The target is an NYN domain-containing protein from Actinomycetes, possibly just one domain of it: MHDHTVQDHTVQVLIDADNLDVPRLRLLIATLEAVPSRDVVIAGVPAALEALDWPPQAQVLPASGWQGADLLLARAYRTDDQPLLLATGDGDFAQLARRHPGTVLVVGGTSSRSRTLTGPRITTTDPAADGGAQLRSWLDRQAML

The starting design is a 63-residue minibinder: MRERLEELIERLSEIARRPGGSSPEDREFLREVAREFGLPEYEKAEDINPTSLILDVKLEEER

This is the structural model for those sequences.
């Protein structure tokens, strides 16, 4: 079938490296390396950013003491209707998750993730609960469309 | 050419970066922005989160 060139899908990825622990971030990075992404933006304090090897195409934004990762991600967010992967449990992003025009995957720990990060287009996943399987499945679904 | 949106986001970012939090003048400006973009949930809040407001302003200005 030759229709596959009609819809190229790109996932916007916003990662708060200060909000997720290293094991969850490793699972996320490994999955992102296996699946194409158009926009990967990571923000966090330098120590959190240096703890991991980010994909070379990712935009890495070092946070300062008063300028937190959330502000950097908010400034980097681009309004479009492509799928959004939001790797933070911070409830300050609840409005973004609910109002983003496309589908949203929220990646965060079950106990630390704000309960306000819910909505009809929002899926939540904790990569530590299943070794990243739901995360991979969601990303594969976006890439196939 | 939406130069005003970029200037607005920069001003909101400056408020978000202030050590010691928002002044009364900053809070009034945040309410004026919320009013301009039709964001009534912010008009009633005692403290407006500038980062959340940046996101909602961007979402209202969709092209």
């Amino acid at each position: 079938m030759h229709d596959h060139t009609v819809q190229d899908h790109t996932v916007q990825v916003l990662i708060d490296a200060d909000n997720l622990d290293v094991p969850r971030l490793r699972l996320l990075i490994a999955t992102l390396e296996a699946v194409p992404s158009r926009d990967v933006v990571i923000a966090g304090v330098p120590a959190a950013l240096e703890a991991l090897d980010w994909p070379p195409q990712a935009q890495v934004l070092p946070a300062s003491g008063w300028q937190g990762a959330d502000l950097l991600l908010a400034r980097a967010y681009r309004t479009d209707d492509q799928p959004l992967l939001l790797a933070t449990g911070d409830g300050d992003f609840a409005q973004l998750a609910r109002r983003h025009p496309g589908t949203v995957l929220v990646v965060g720990g079950t106990s630390s993730r704000s309960r306000t990060l819910t909505g009809p287009r929002i899926t939540t996943t904790d990569p530590a609960a299943d070794g990243g399987a739901q995360l991979r499945s969601w990303l594969d679904r976006q890439a196939m469309l | 050419m939406r130069e005003r949106l970029e200037e607005l986001i920069e001003r909101l970012s400056e408020i978000a970066r202030r050590p010691g939090g928002s002044s009364p003048e900053d809070r009034e400006f945040l309410r004026e922005v919320a009013r301009e973009f039709g964001l009534p949930e912010y008009e009633k809040a005692e403290d407006i989160n500038p980062t959340s407001l940046i996101l909602d302003v961007k979402l209202e200005e969709e092209r």

Every structure and binding outcome here is computed rather than measured. Residues numbered up to 63 are the binder's, and all higher numbers belong to the target.

The site centres on a hydrophobic patch made of L71, A74, Y77, F93 and L96. Around it lie the positive R75 and R99, the negative D70 and D92, and loop residues such as W66, Q67 and T79. The binder lays helix 4 across the patch with L55 and L59, while helix 1 runs past L71 and R75. Each round makes several swaps in the best design so far, the incumbent, so any explanation that singles out one swap is an inference.

Round 1 makes I9Q and E10D in helix 1, and E60Q and E62S in helix 4. Following these swaps, the binder is predicted to bind more weakly, and the starting design stays. Q9 adds a hydrogen bond to R75, and D10 keeps the salt bridge there. However, Q60 gives up the salt bridge to R99, and the short S62 hardly reaches T79. New backbone hydrogen bonds to W66 and Q67 apparently do not compensate.

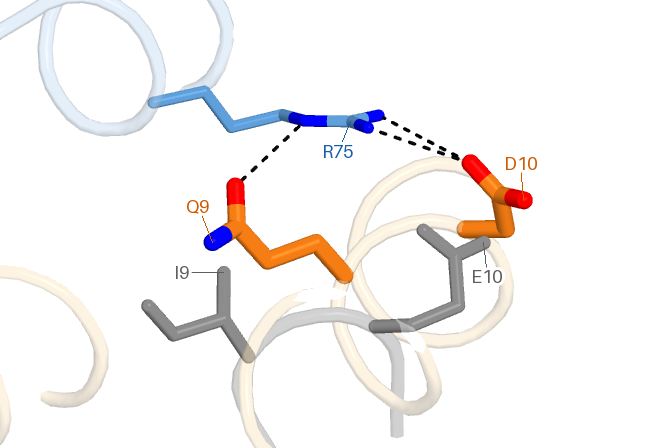
I9Q and E10D beside target R75, with old side chains in gray, new ones in orange and target residues in blue. Dashes in these pictures mark polar contacts in a single prediction; a bond that most other predictions lack is treated as absent in the text.

Round 2 combines E41H in helix 3 with L59M and E60Q in helix 4. Against the target, this variant shows a large loss in predicted affinity and is dropped. E41 had hydrogen-bonded to Q95, E60 had paired with R99, and L59 had nestled among Y77, T79, L96 and R99. The variant cannot be placed reliably, so its contacts are unknown. Flexible methionine may fill that hollow less well than branched leucine.

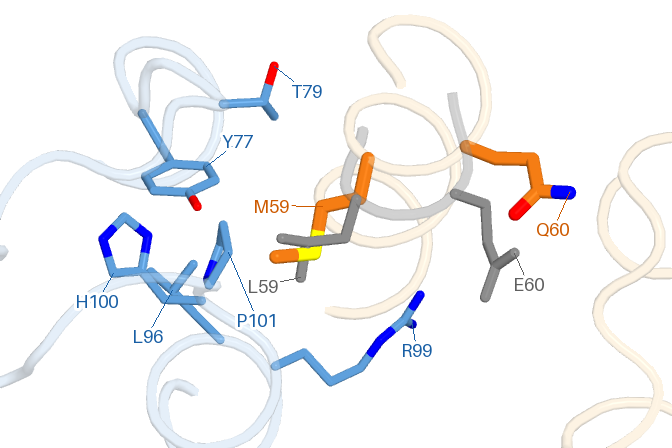
L59M and E60Q with target Y77, T79, L96 and R99.

Round 3 brings L39M in a loop, with E60R and E62Y in helix 4. Predicted binding moves downward, and the incumbent stands. M39 makes no lasting contact, while Y62 extends beyond T79 to D80 and P101. The likeliest cost is R60, which replaces a salt bridge to R99 with two positive charges side by side.

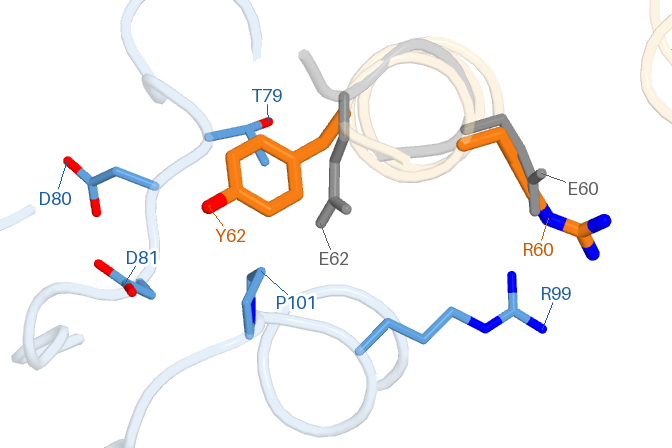
E62Y and E60R with target T79, D80, R99 and P101.

Round 4 pairs the loop swap L39Y with T51V, L55V and L59D in helix 4. Judged against the incumbent, they confer greatly diminished binding in the model and are discarded. No dependable bound structure emerges. L55 had rested against A74, Y77, F93 and L96, so shortening it while putting a charge at 59 plausibly undermines the hydrophobic centre.

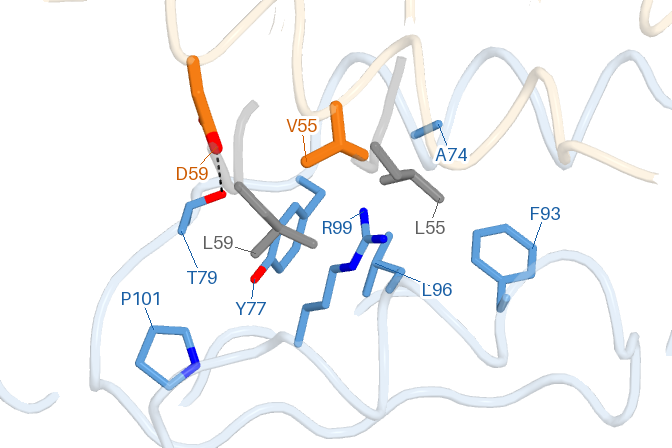
L55V and L59D with target A74, Y77, F93 and L96.

For round 5, consider E10R and S13A in helix 1, P40E in helix 3 and L59E in helix 4. They hurt predicted binding badly and are not kept. With the variant's placement uncertain, we can reason only from the old contacts. R10 reverses the charge that paired with R75, A13 lacks the hydroxyl that bonded to it, and E59 brings a carboxylate to a largely nonpolar spot.

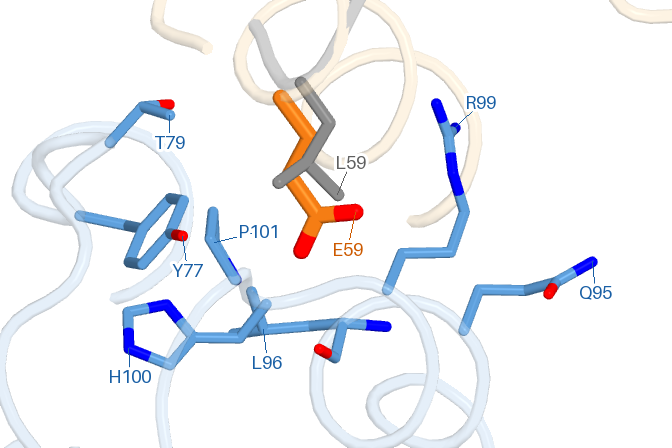
L59E, with the variant laid onto the earlier design's pose, near target Y77, T79, L96 and R99.

Round 6 makes E10V, S13L and A16T in helix 1, and N49Y in a loop. This variant is expected to bind far worse, so it is set aside. L13 lies against L71 and L72, T16 forms backbone hydrogen bonds with W66, and Y49 meets W66 and Q67. In exchange, positions 10 and 13 lose their bonds to R75, and 49 loses its bond to D92. Those polar links may matter more than the added packing, even though E6 now pairs with R75.

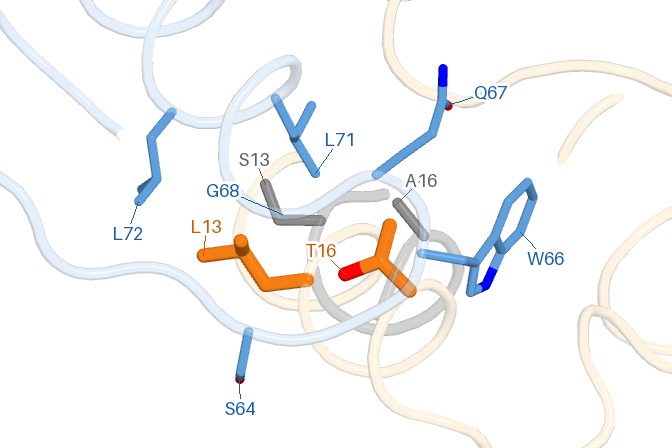
A16T and S13L, with the old binder laid onto the new pose, near target W66, Q67, L71 and L72.

Round 7 makes E6A and R17E in helix 1, and S52R in helix 4. Following these swaps, the binder is predicted to bind more strongly and becomes the incumbent. Position 6 has no steady contact before or after. E17 keeps L71 but loses the arginine's contacts with W66 and Q67, and R52 lies against D92, whose backbone the serine had bonded. Charge matching may explain the gain, since a positive charge leaves the neighbourhood of R75 and another arrives beside D92.

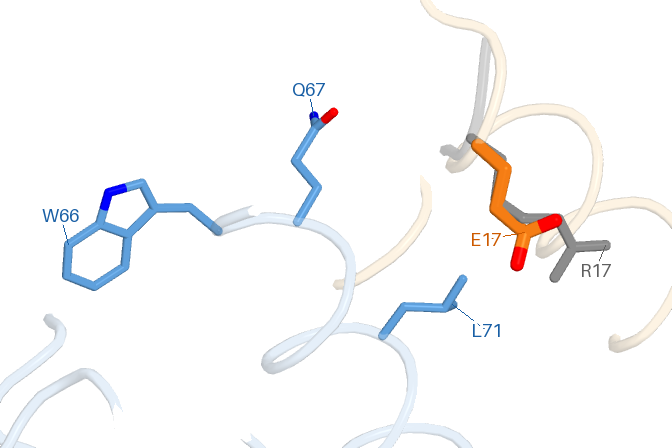
R17E with target W66, Q67 and L71.

Round 8 combines S13W in helix 1 with R52Q, K58S and E62Y in helix 4. The variant shows a large loss in computed affinity and is dropped. K58 had hydrogen-bonded to the backbone of A74, R75 and Y77, which serine seems too short to do. W13 loses the hydrogen bond to R75, and Q52 bonds to the backbone of D92 but offers no charge. Although Y62 gains contacts, A16, T51 and I54 all lose their packing, perhaps because tryptophan props the surfaces apart.

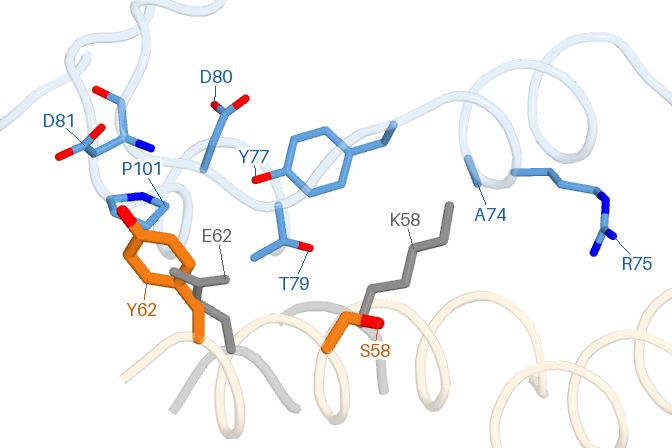
E62Y and K58S with target A74, R75, Y77, T79 and D80.

Round 9 brings S13W, E41H, I54R and E62Y, spread over helices 1, 3 and 4. Predicted binding moves sharply downward, and the incumbent stands. The model settles on no convincing complex. I54 had sat against the small, nonpolar A74, an unlikely partner for arginine, and tryptophan may crowd the space serine occupied by L71 and R75.

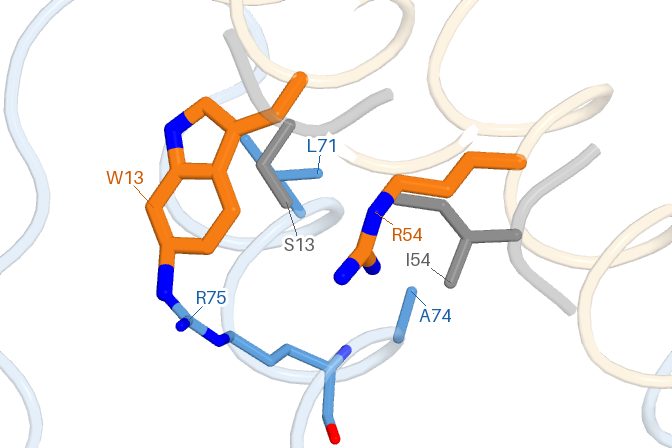
S13W and I54R with target L71, A74 and R75.

Round 10 pairs the loop swap S22A with T51I, E60A and E62A in helix 4. Judged against the incumbent, they confer improved predicted binding, and all are carried forward. T51 touched only D70, whereas I51 also reaches Q67 and L71, plausibly extending the hydrophobic contact. A22 stays clear of the target, and A62 still touches T79 without the hydrogen bond. A60 loses the salt bridge to R99, but E41 takes it over, so the acid apparently need not sit at 60.

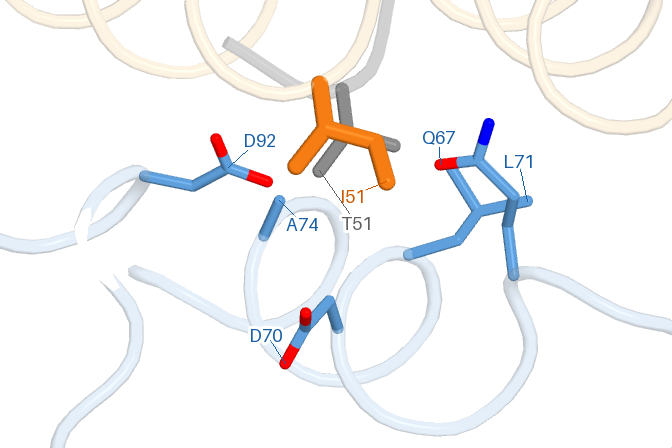
T51I with target Q67, D70 and L71.

For round 11, consider E17R in helix 1, V33A in helix 2, and the loop swaps P19H and L39Y. They hurt modelled binding and are not kept. H19 and A33 make no lasting contact, and Y39 newly leans on R99. R17 still touches L71 but puts a positive charge close to R75, which supports the electrostatic reading of round 7.

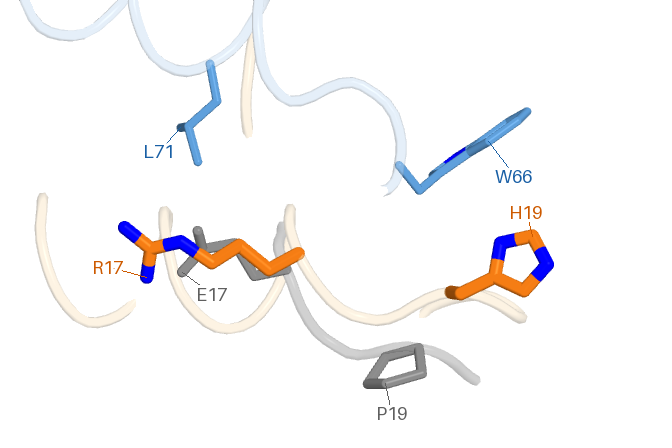
E17R and P19H with target W66 and L71.

Round 12 makes R2S in helix 1, A45L and E46P in a loop, and E61D in helix 4. This variant is expected to bind better and becomes the incumbent. None of these positions holds a steady target contact before or after, so the contacts do not explain the gain. Proline might stiffen the loop leading to helix 4, but that is conjecture.

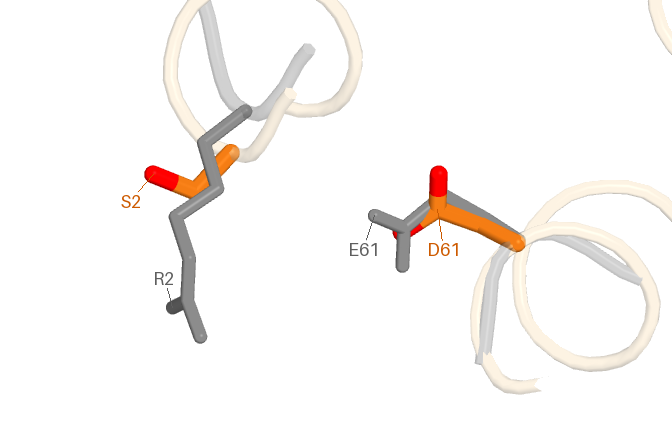
R2S and E61D, with no target residue close enough to be drawn.

Round 13 makes A16M in helix 1, and I51E and L55P in helix 4. Following these swaps, the binder is predicted to bind much more weakly, and the incumbent stays. M16 keeps the contact with L71, but E51 sets a negative charge beside D70. P55 loses Y77 and F93, and proline is also likely to distort the helix. The binder shifts on the target, and N49 lets go of D92.

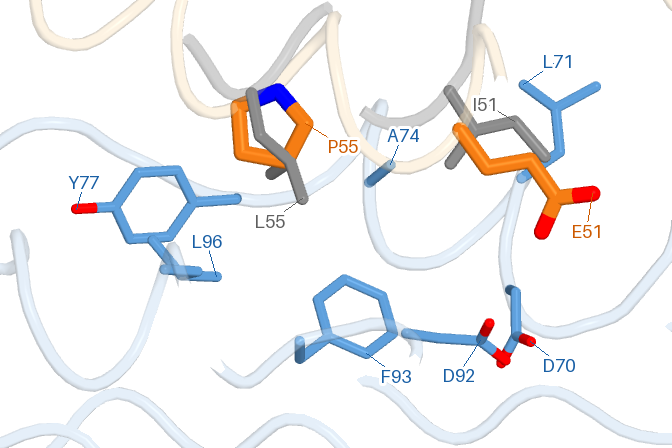
L55P and I51E with target D70, L71, Y77 and F93.

Round 14 combines S13D and E17V in helix 1, E41Y in helix 3 and A62S in helix 4. The variant shows a large loss in predicted affinity and is dropped. D13 gains a salt bridge to R75, and S62 keeps touching T79. But V17 loses Q67 and only grazes L71, while Y41 abandons the salt bridge to R99. Those losses may dominate, or aspartate may sit poorly against the nonpolar L71.

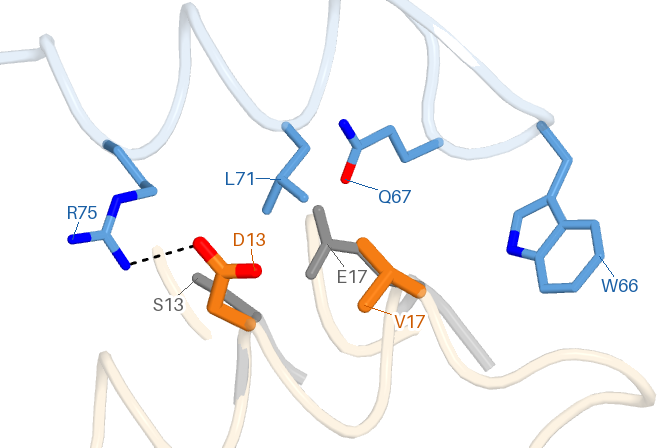
S13D and E17V with target Q67, L71 and R75.

Round 15 brings N49D in a loop, with I51T, R52E and L59F in helix 4. Predicted binding moves downward, and the incumbent stands. N49 had a hydrogen bond to D92, and R52 had by now formed a salt bridge with it. Both acidic replacements lose contact, as charge repulsion would suggest, and T51 no longer reaches L71. F59 keeps the leucine's partners and picks up L96, though L55 loses that same residue.

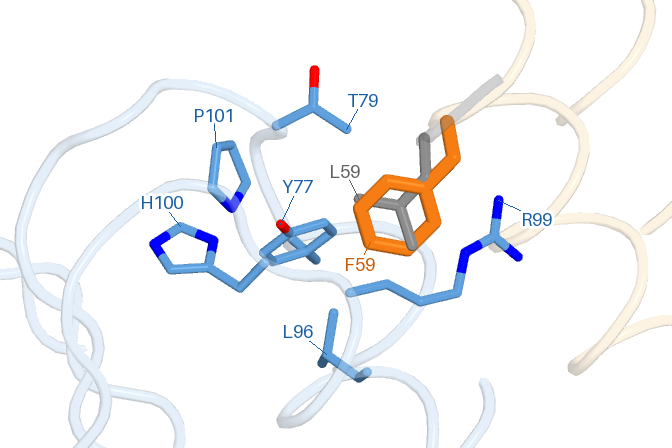
L59F with target Y77, T79, L96 and R99.

Round 16 pairs S13D in helix 1 with I54F and L59Q in helix 4. Judged against the incumbent, they confer greatly diminished binding in the model and are discarded. D13 again pairs with R75, but E10 loses its own bridge there and A16 leaves L71. F54 reaches R75 as well as A74. Q59 hydrogen-bonds to Y77 and touches L96, seemingly a poor exchange for leucine's packing against Y77, T79 and R99.

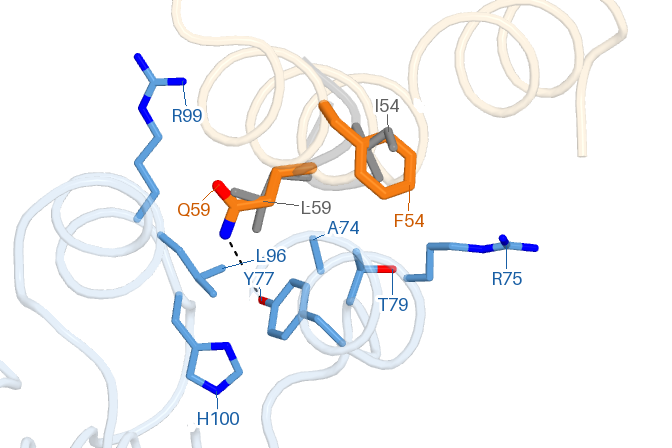
L59Q and I54F with target A74, R75, Y77 and L96.

The best design overall is the incumbent from round 12: MSERLAELIERLSEIAERPGGASPEDREFLREVAREFGLPEYEKLPDINPIRLILDVKLADAR

It carries R2S, E6A, R17E, S22A, A45L, E46P, T51I, S52R, E60A, E61D and E62A. It is predicted to bind far better than the start, and its interface is modelled with confidence.

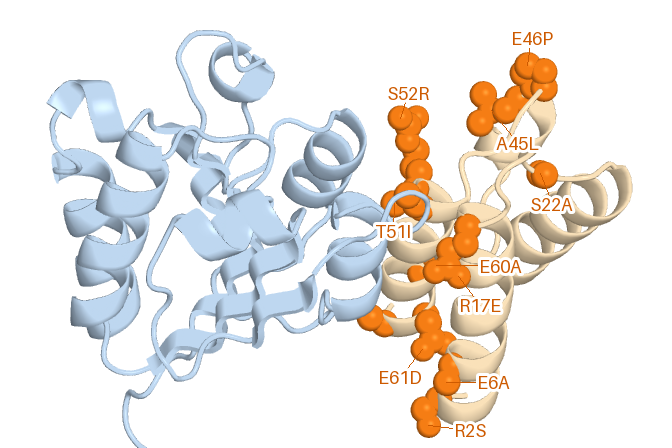
The whole final complex, with the target in pale blue, the binder in pale orange and side chains that differ from the start as orange spheres.

For this target, the predictions favor a helix 4 with branched hydrophobic side chains: I51 by L71, I54 on A74, L55 against Y77, F93 and L96, and L59 by Y77 and T79. Around that core they favor complementary polar groups. K58 reaches the target's backbone, N49 and R52 engage D92, E41 and D56 pair with R99, and E10 pairs with R75. Helix 1 does best with a small, neutral serine at 13, alanine at 16 and glutamate at 17.

Since no swap was tried alone, the warnings rest on combinations. Every variant that replaced S13 or L59 fared worse, as did those that shortened L55 or K58. The predictions argue against proline at 55, against polar or charged residues in the hydrophobic core, and against placing a like charge beside D70, R75, D92 or R99.